The target is a bacterial ferredoxin family protein, or possibly one domain of it: MTARKVPRERIPWHPSVEIAKCTGCRVCYEFCQHGVYEWDETAGRPVVARPLNCLVGCSGCQPRCPAGAVSFPDVAEIAALIREIRRELTEGDQAANSRPNRRA

The starting design is a 71-residue minibinder with two helices: GPPSSEEDAEEAAKMIRHIISMFTELMIKDINEAIKNGGSKKTIKKVNKKIKKLTKQMKKNIKLIIEYYAQ

A model of the two together, with the target as the first chain:
Amino acid sequence: MTARKVPRERIPWHPSVEIAKCTGCRVCYEFCQHGVYEWDETAGRPVVARPLNCLVGCSGCQPRCPAGAVSFPDVAEIAALIREIRRELTEGDQAANSRPNRRA
Amino acid sequence: GPPSSEEDAEEAAKMIRHIISMFTELMIKDINEAIKNGGSKKTIKKVNKKIKKLTKQMKKNIKLIIEYYAQ
């Protein structure tokens, strides 16, 4: 029995930027190599434009923010979500392979 | 089709190396700044506290990568 890989779009792992704390230093935007951020020149602040480009388990931009404005979800909660989705996918595969009308 | 377990392990290893690199680069930067500032007891204590926090976060992120890529 093989576990299916959880689709990236079902995992809400990406940065959030608290604008009230943001100083407009551009560090997060310039550090990220995955195109997660765009820079809003008018507002002088980052936009999380492509949250799904963030690699699951990457949070390198967070400790680099001097204002502490960048946050990520709780790791344990995301890990539990991944396990739950994987369980759901595995059960779906088993149900699809079972005989119809197999009930007590 | 879906990647094999060997392909998943290779991708996870690449991600883990990436995460270790990003955190250790920041730790090295903090250490170098402490050296430039003369390495006082207060400076060393602050750097050690930062490194401890970074290490803890790096370990959490590695566990998440393992969970996402492992079976």
């Amino acid at each position: 029995m093989t576990a299916r890989k959880v689709p990236r779009e079902r995992i809400p792992w990406h940065p959030s930027v608290e604008i009230a704390k943001c100083t407009g230093c551009r560090v997060c935007y310039e550090f990220c190599q995955h195109g997660v951020y765009e820079w809003d020149e008018t507002a002088g602040r980052p936009v999380v434009a492509r949250p799904l480009n963030c690699l699951v388990g990457c949070s390198g931009c967070q400790p680099r923010c001097p204002a502490g404005a960048v946050s990520f979800p709780d790791v344990a909660e995301i890990a539990a979500l991944i396990r739950e989705i994987r369980r759901e996918l595995t059960e779906g595969d088993q149900a699809a392979n079972s005989r119809p009308n197999r009930r007590a | 089709g879906p990647p094999s377990s060997e392909e998943d392990a290779e991708e996870a290893a690449k991600m883990i190396r990436h995460i270790i690199s990003m955190f250790t680069e920041l730790m090295i930067k903090d250490i170098n700044e402490a050296i430039k500032n003369g390495g006082s007891k207060k400076t060393i204590k602050k750097v050690n506290k930062k490194i401890k926090k970074l290490t803890k976060q790096m370990k959490k992120n590695i566990k998440l990568i393992i969970e996402y890529y492992a079976q």

The site centers on a target loop, L55 through G60, whose glycines leave its backbone accessible. Binder helix 1 meets this loop and the target's F31, P63 and R64. Binder helix 2 meets the same loop, the target's N-terminal stretch from K5 to W13, and the helical surface from V75 to R86. Every structure and outcome here is predicted, and none is measured. Each mutant is built from and compared with the current lead, initially the starting design.

Q: What happens with E to L at position 11 and L to N at position 64?

A: The pair is predicted to be very harmful. In the lead, E11 forms a salt bridge with target K5, while L64 nestles among target W13, V56, G57, I78 and A79. The mutant cannot be placed reliably on the target. A polar amide probably suits that greasy patch poorly, but the effects of the two changes cannot be separated.

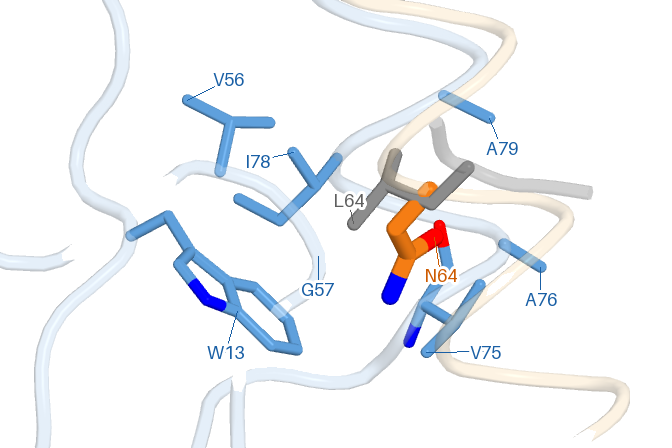
L64N overlaid on the lead's pose, with the old side chain gray, the new one orange, and target residues including W13, V56 and I78 blue. Dashes in these pictures mark polar contacts in a single prediction; the description keeps to bonds found in a majority of the models.

Q: What about L to F at position 64 with A to I at position 70?

A: The modelled interaction gets much weaker, again with no trustworthy binding pose. Phenylalanine is hydrophobic but may be too bulky for the space leucine fills. Isoleucine could also disturb the end of helix 2, where A70 has a backbone hydrogen bond with target R86.

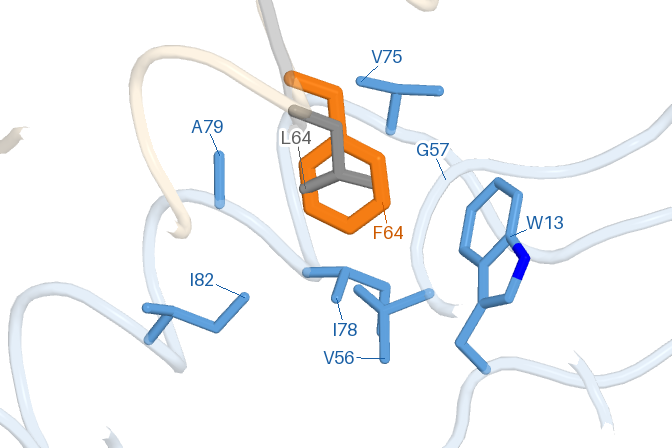
L64F among target W13, V56, I78 and I82.

Q: How does I to N at position 19 fare?

A: It outperforms the starting design in silico and becomes the current lead. I19, on helix 1, rested against target C58, whereas N19 only grazes target G57. Elsewhere, binder Y69 settles against target V56 and binder Y68 loses its backbone hydrogen bond with target R86. The local contacts do not explain the gain, which may reflect a shift in how the binder sits.

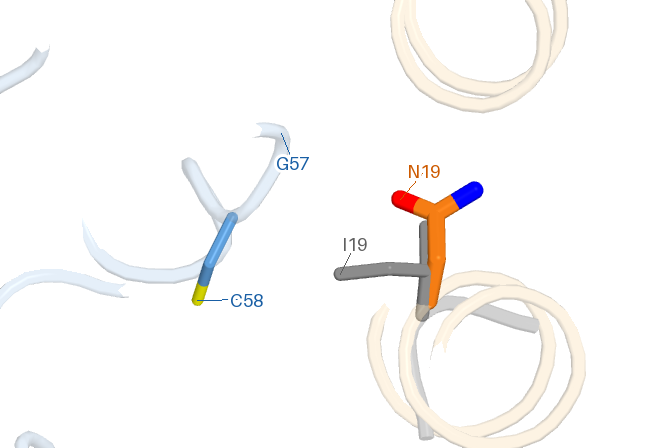
I19N beside target G57 and C58.

Q: What follows from M to E at position 22 and I to N at position 65?

A: The pair is predicted to be helpful, and both changes join N19 in the current lead. E22 keeps methionine's contact with target F31 and G60 and its backbone hydrogen bond with R64, while trading contact with C58 for a hydrogen bond to the G60 backbone. On helix 2, I65 leaned on target G57; N65 instead hydrogen-bonds to the backbone of target V56.

Binder Y68 and Y69 also gain bonds to the target backbone, at R8 and V56 respectively, although binder E11 loses its salt bridge. Exposed backbone plausibly rewards polar partners, but neither change can take the credit alone.

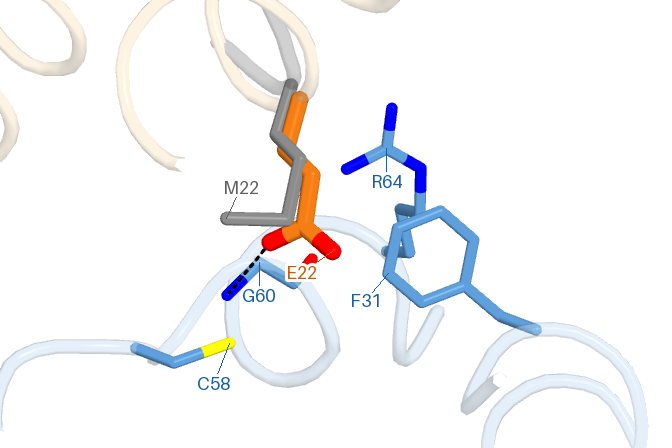
M22E with target F31, C58, G60 and R64.

Q: What do N to K at position 61 and E to D at position 67 do?

A: They are computed to be strongly unfavorable. K61 keeps a hydrogen bond to target S59 and reaches W13 and V75, but lacks asparagine's bond to the G57 backbone. E67 lay against target A79, I82 and R83 and formed salt bridges with R83 and R86; D67 retains only a backbone hydrogen bond with R86. Aspartate has the same charge but is a carbon shorter, so reach may matter, though either change could be responsible.

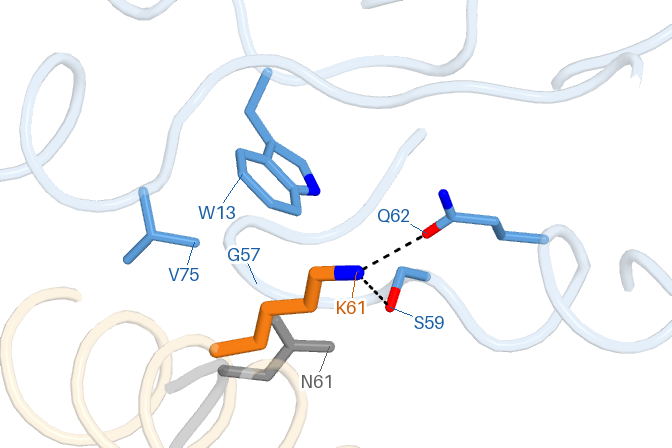
N61K near target W13, G57, S59 and V75.

Q: And S to E at position 5 with I to V at position 16?

A: These are predicted to be harmless but bring no gain, so the lead stays. Neither the loop position, 5, nor the helix 1 position, 16, touches the target consistently before or after.

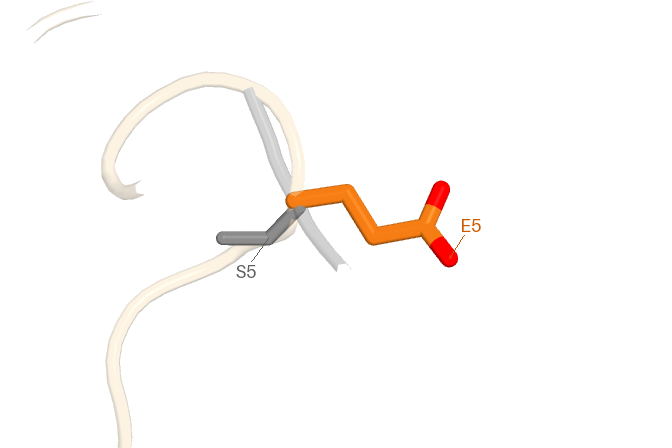
S5E, with no target residue near enough to draw.

Q: What comes of E to Q at position 22 and Y to W at position 68?

A: The mutant underperforms in silico. Q22 preserves glutamate's contacts. W68 still lies against target V6, I11, V56 and I82, but loses tyrosine's hydrogen bonds to the V6 and R8 backbone. Binder M15 and Y69 also let go of target L55 and V56, respectively. The missing tyrosine hydroxyl is a likely cause, although it is not tested alone.

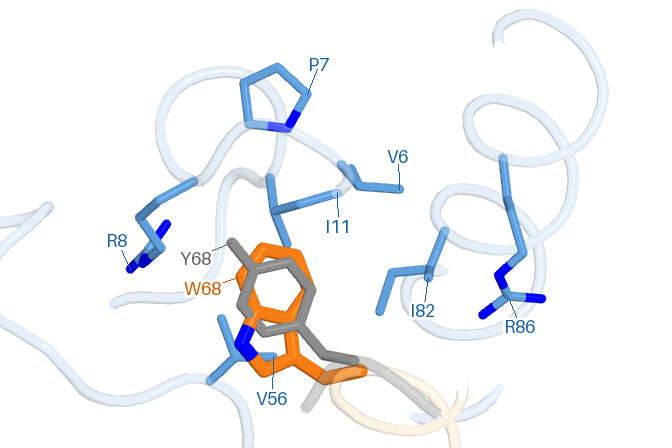
Y68W among target V6, R8, I11, V56 and I82.

Q: How about I to V at position 16 with Q to M at position 57?

A: The modelled interaction is essentially unchanged, and neither change is kept. Position 16 remains off the interface. On helix 2, Q57 only brushed target S59 and V75, while M57 rests on target Q62 and P63, so added contact need not bring a benefit.

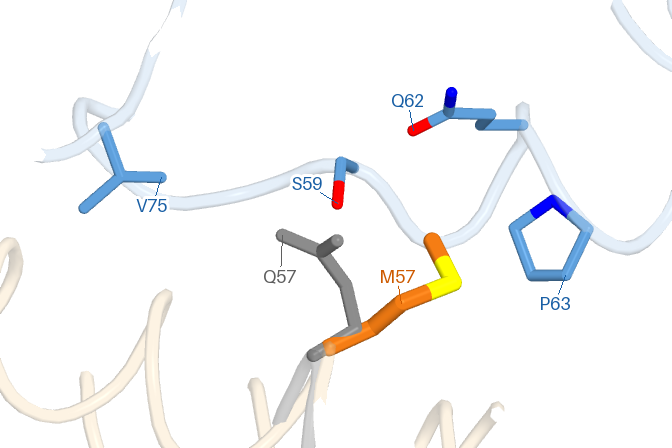
Q57M near target S59, Q62, P63 and V75.

Q: What happens with F to M at position 23 and V to L at position 47?

A: The pair is computed to be unfavorable. F23, on helix 1, skimmed target S59, G60 and P63, and M23 sits more firmly against P63. Position 47, on helix 2, has no lasting target contact in either form. These contacts do not account for the decline.

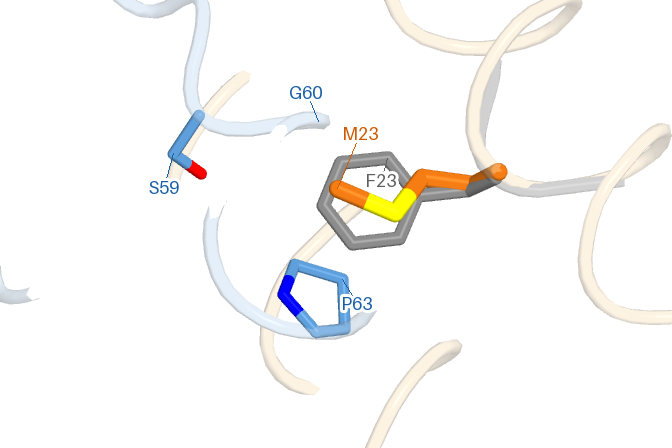
F23M beside target S59, G60 and P63.

Q: What about S to E at position 5 with K to R at position 50?

A: This mutant performs about as well as the lead in silico and is not adopted. E5 stays clear of the target. Unlike lysine, R50 on helix 2 hydrogen-bonds to the backbone of target P63, and binder Q57 gains bonds to target S59 and Q62. Such bonds may do little more than replace bonds to water.

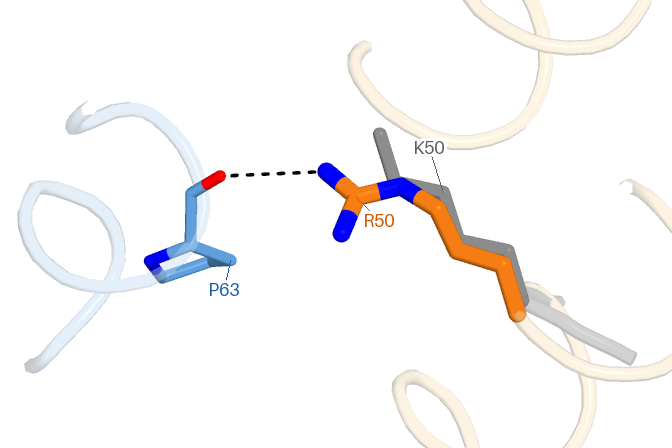
K50R beside target P63.

Q: What does N to V at position 65 do?

A: The modelled interaction gets much weaker. Valine's side chain cannot hydrogen-bond to the backbone of target V56, and it only grazes V56 and G57. Binder Y68 and Y69 lose their bonds to target R8 and V56, though binder N19 gains one to target G57. This single change suggests that N65 supports a polar network that valine, like the original isoleucine, cannot.

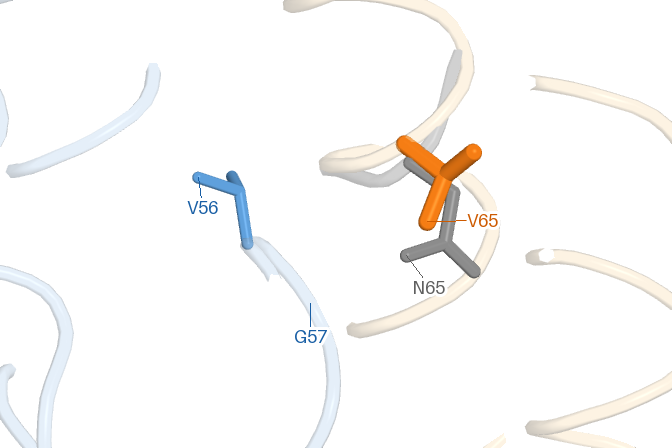
N65V beside target V56 and G57.

Q: How do F to M at position 23 and K to R at position 50 fare together?

A: They are predicted to be very harmful. M23 again leans on target P63, which R50 now scarcely reaches. Binder Q57 gains hydrogen bonds to target S59 and Q62, but binder E22 loses its bond to the target's G60 backbone. Since R50 was tolerated earlier, suspicion falls on M23.

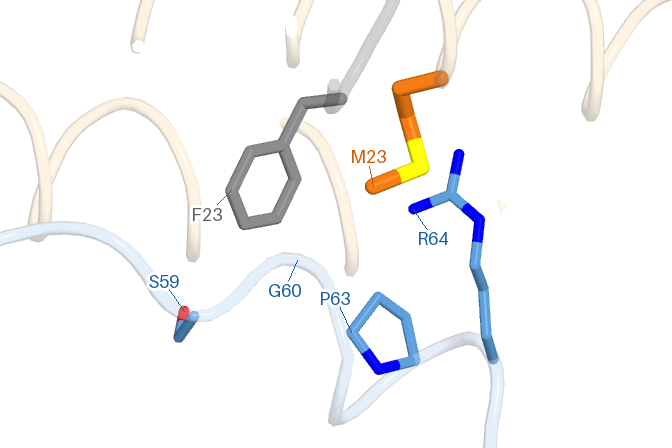
F23M with target S59, G60, P63 and R64.

Q: And S to A at position 21 with F to M at position 23?

A: This mutant underperforms by a wide margin in silico. Position 21 is off the interface either way, and M23 contacts target P63. Binder Y68 gains contact with target R8, but binder E67 loses its hold on target A79 and I82 and its salt bridge with R86. Changes in helix 1 may thus unsettle helix 2.

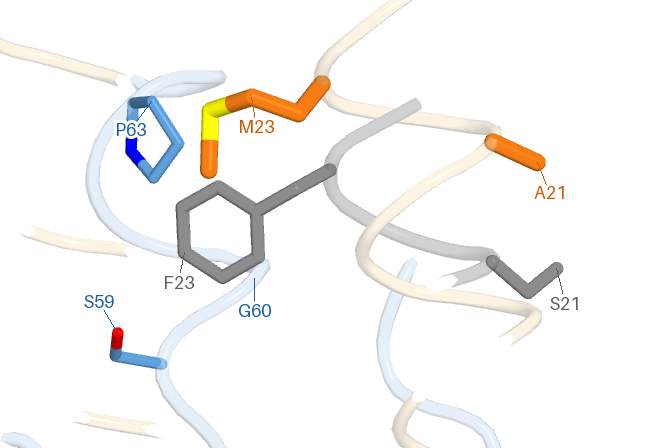
F23M and S21A, with target S59, G60 and P63.

Q: What does F to M at position 23 do by itself?

A: It is computed to be strongly unfavorable. Phenylalanine's light touch on the target gives way to no stable contact. Binder M15 gains contact with target G57 and C58, but binder E22 loses its backbone bond with target R64, and binder E67 leaves target A79 and I82. Every mutant with M23 falls behind, so the ring may brace the binder's helices in a suitable arrangement.

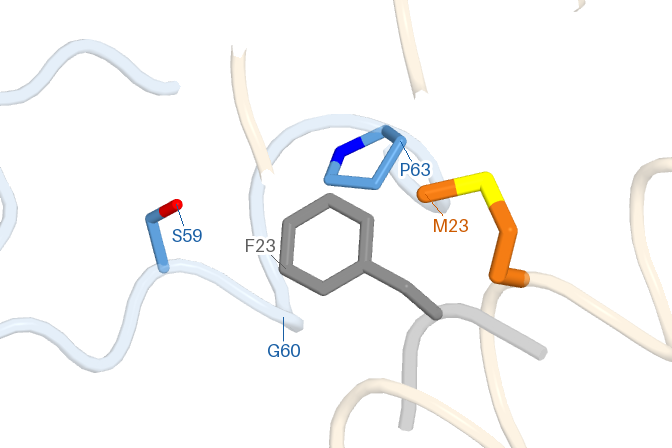
F23M near target S59, G60 and P63.

Q: What does K to R at position 50 do by itself?

A: It is predicted to be harmless, with no advantage, and the lead keeps K50. Arginine again reaches the backbone of target P63 where lysine made no regular contact, suggesting that this hydrogen bond is worth little.

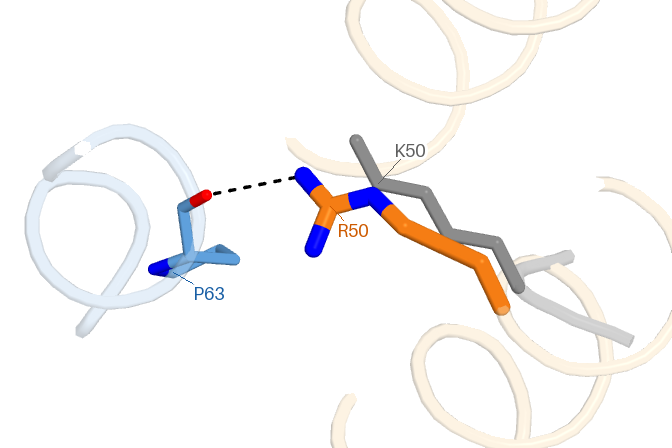
K50R with target P63.

Q: How does D to Q at position 30 fare?

A: The modelled interaction becomes far weaker. Neither residue at this helix 1 position engages the target, yet binder E22 loses its backbone bond with target R64, and binder E67 its salt bridge with target R86. Direct contacts offer no explanation; the negative charge might stabilize the binder or complement this arginine-rich site from a distance.

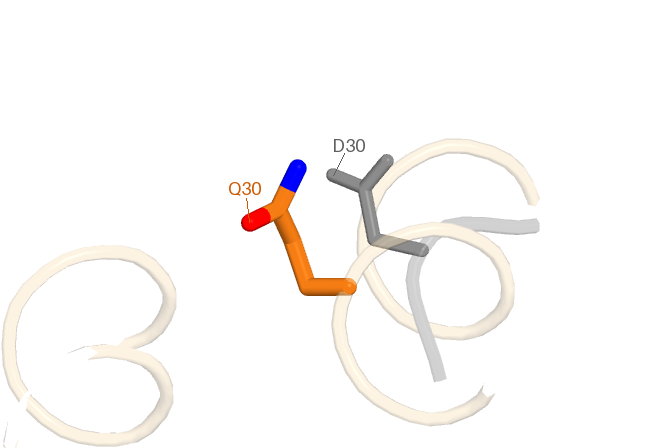
D30Q, with no target residue within drawing range.

Q: What follows from H to Q at position 18?

A: The change is predicted to be very harmful. H18, on helix 1, hydrogen-bonds to target H34, while Q18 merely brushes target Q33. Binder E22 loses its bonds to target G60 and R64, and binder L54 leaves target P63. Glutamine can form hydrogen bonds too, so the geometry of the histidine ring probably matters.

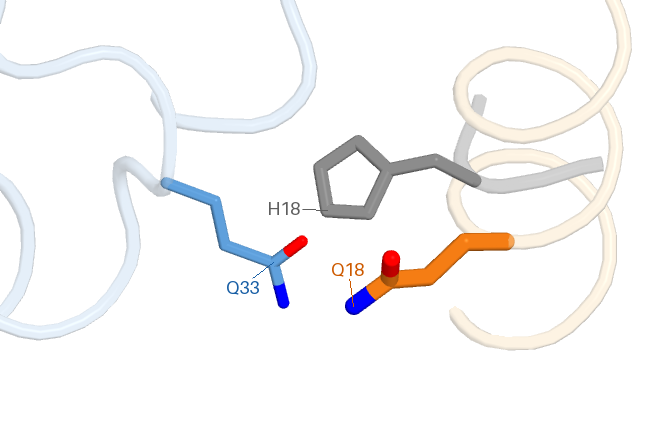
H18Q near target Q33, with the lead overlaid on the mutant's pose.

Q: What about E to A at position 25 with L to V at position 26?

A: These helix 1 changes are computed to be highly unfavorable. A25 gives up a faint contact with target R64, and V26 touches only target P63 where leucine spanned P63 and R64. Binder E22 gains a salt bridge with target R64 but loses its bond to G60, while binder L54 and E67 part from target P63 and A79, respectively. The shorter side chains may let the binder slip, though their separate effects are unknown.

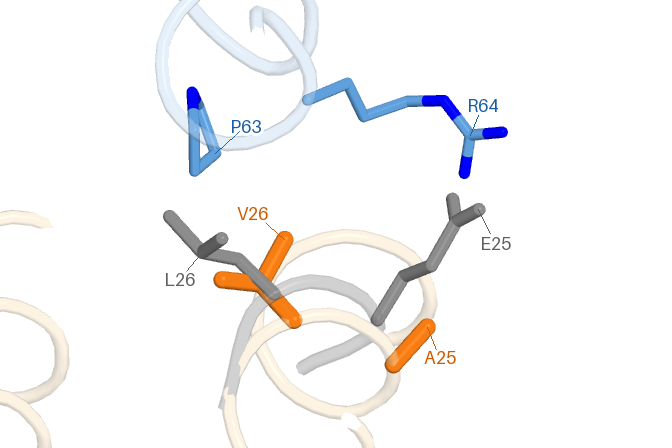
L26V and E25A near target P63 and R64, with the lead overlaid on the mutant's pose.

Q: What happens with Q to D at position 71?

A: The mutant greatly underperforms in silico. Q71, the binder's C-terminal residue, lay against target R86; D71 makes no lasting contact despite its complementary charge. Binder E11 and M15 now meet target H34, and binder H18 meets target F31. Meanwhile, binder E22 loses its bond to target G60, and binder L54 and E67 lose contact with target P63 and A79, suggesting a shifted pose.

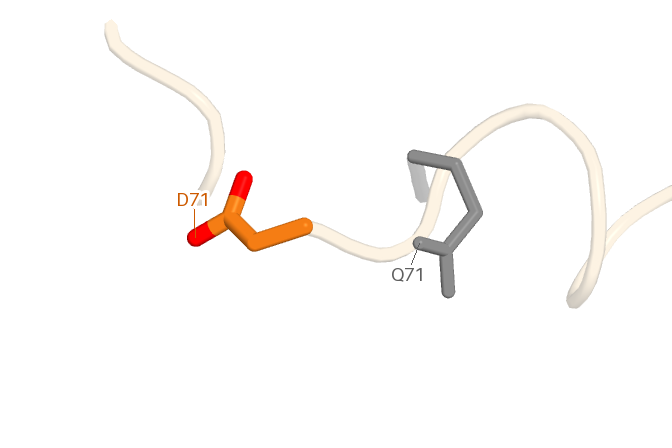
Q71D, with the lead overlaid on the mutant's pose and no target residue close enough to show.

The best design overall carries I to N at position 19, M to E at position 22 and I to N at position 65. It far outperforms the starting design in silico, and its interface is predicted with confidence.

Its sequence is: GPPSSEEDAEEAAKMIRHNISEFTELMIKDINEAIKNGGSKKTIKKVNKKIKKLTKQMKKNIKLNIEYYAQ

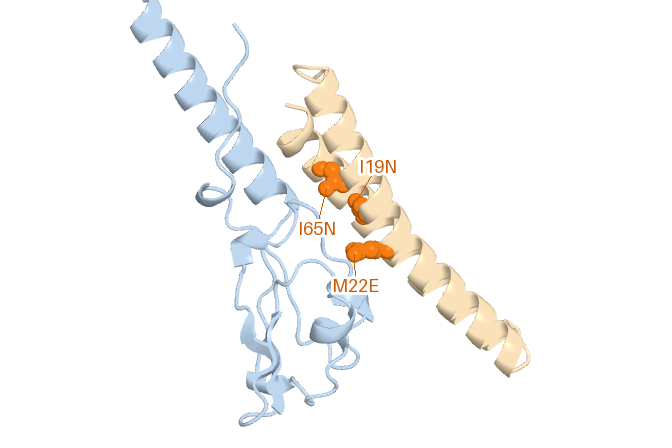
The final complex, with the target pale blue, the binder pale orange and the side chains that differ from the start as orange spheres.

The predictions favor a binder that offers polar side chains to the target's exposed backbone: E22 to target G60, N61 to G57, N65 and Y69 to V56, and Y68 to V6 and R8. Of these, N65 has the most direct support. Hydrophobic contacts surround that network, with binder L64 in the patch around target W13, V56 and I78, binder M15 on target L55, and binder L26 and L54 on target P63. At the edges, the models favor histidine at position 18 for target H34, a long acidic side chain at 67 for target R83 and R86, and glutamine at 71, while binder D8 pairs with target K5.

The predictions argue against valine at position 65 and, less certainly because the changes came in pairs, against a polar or bulky residue at 64, lysine at 61, tryptophan at 68 and shorter side chains at 26 and 67. They also favor keeping binder F23 and D30, which appear to support the interface despite making little or no contact with the target.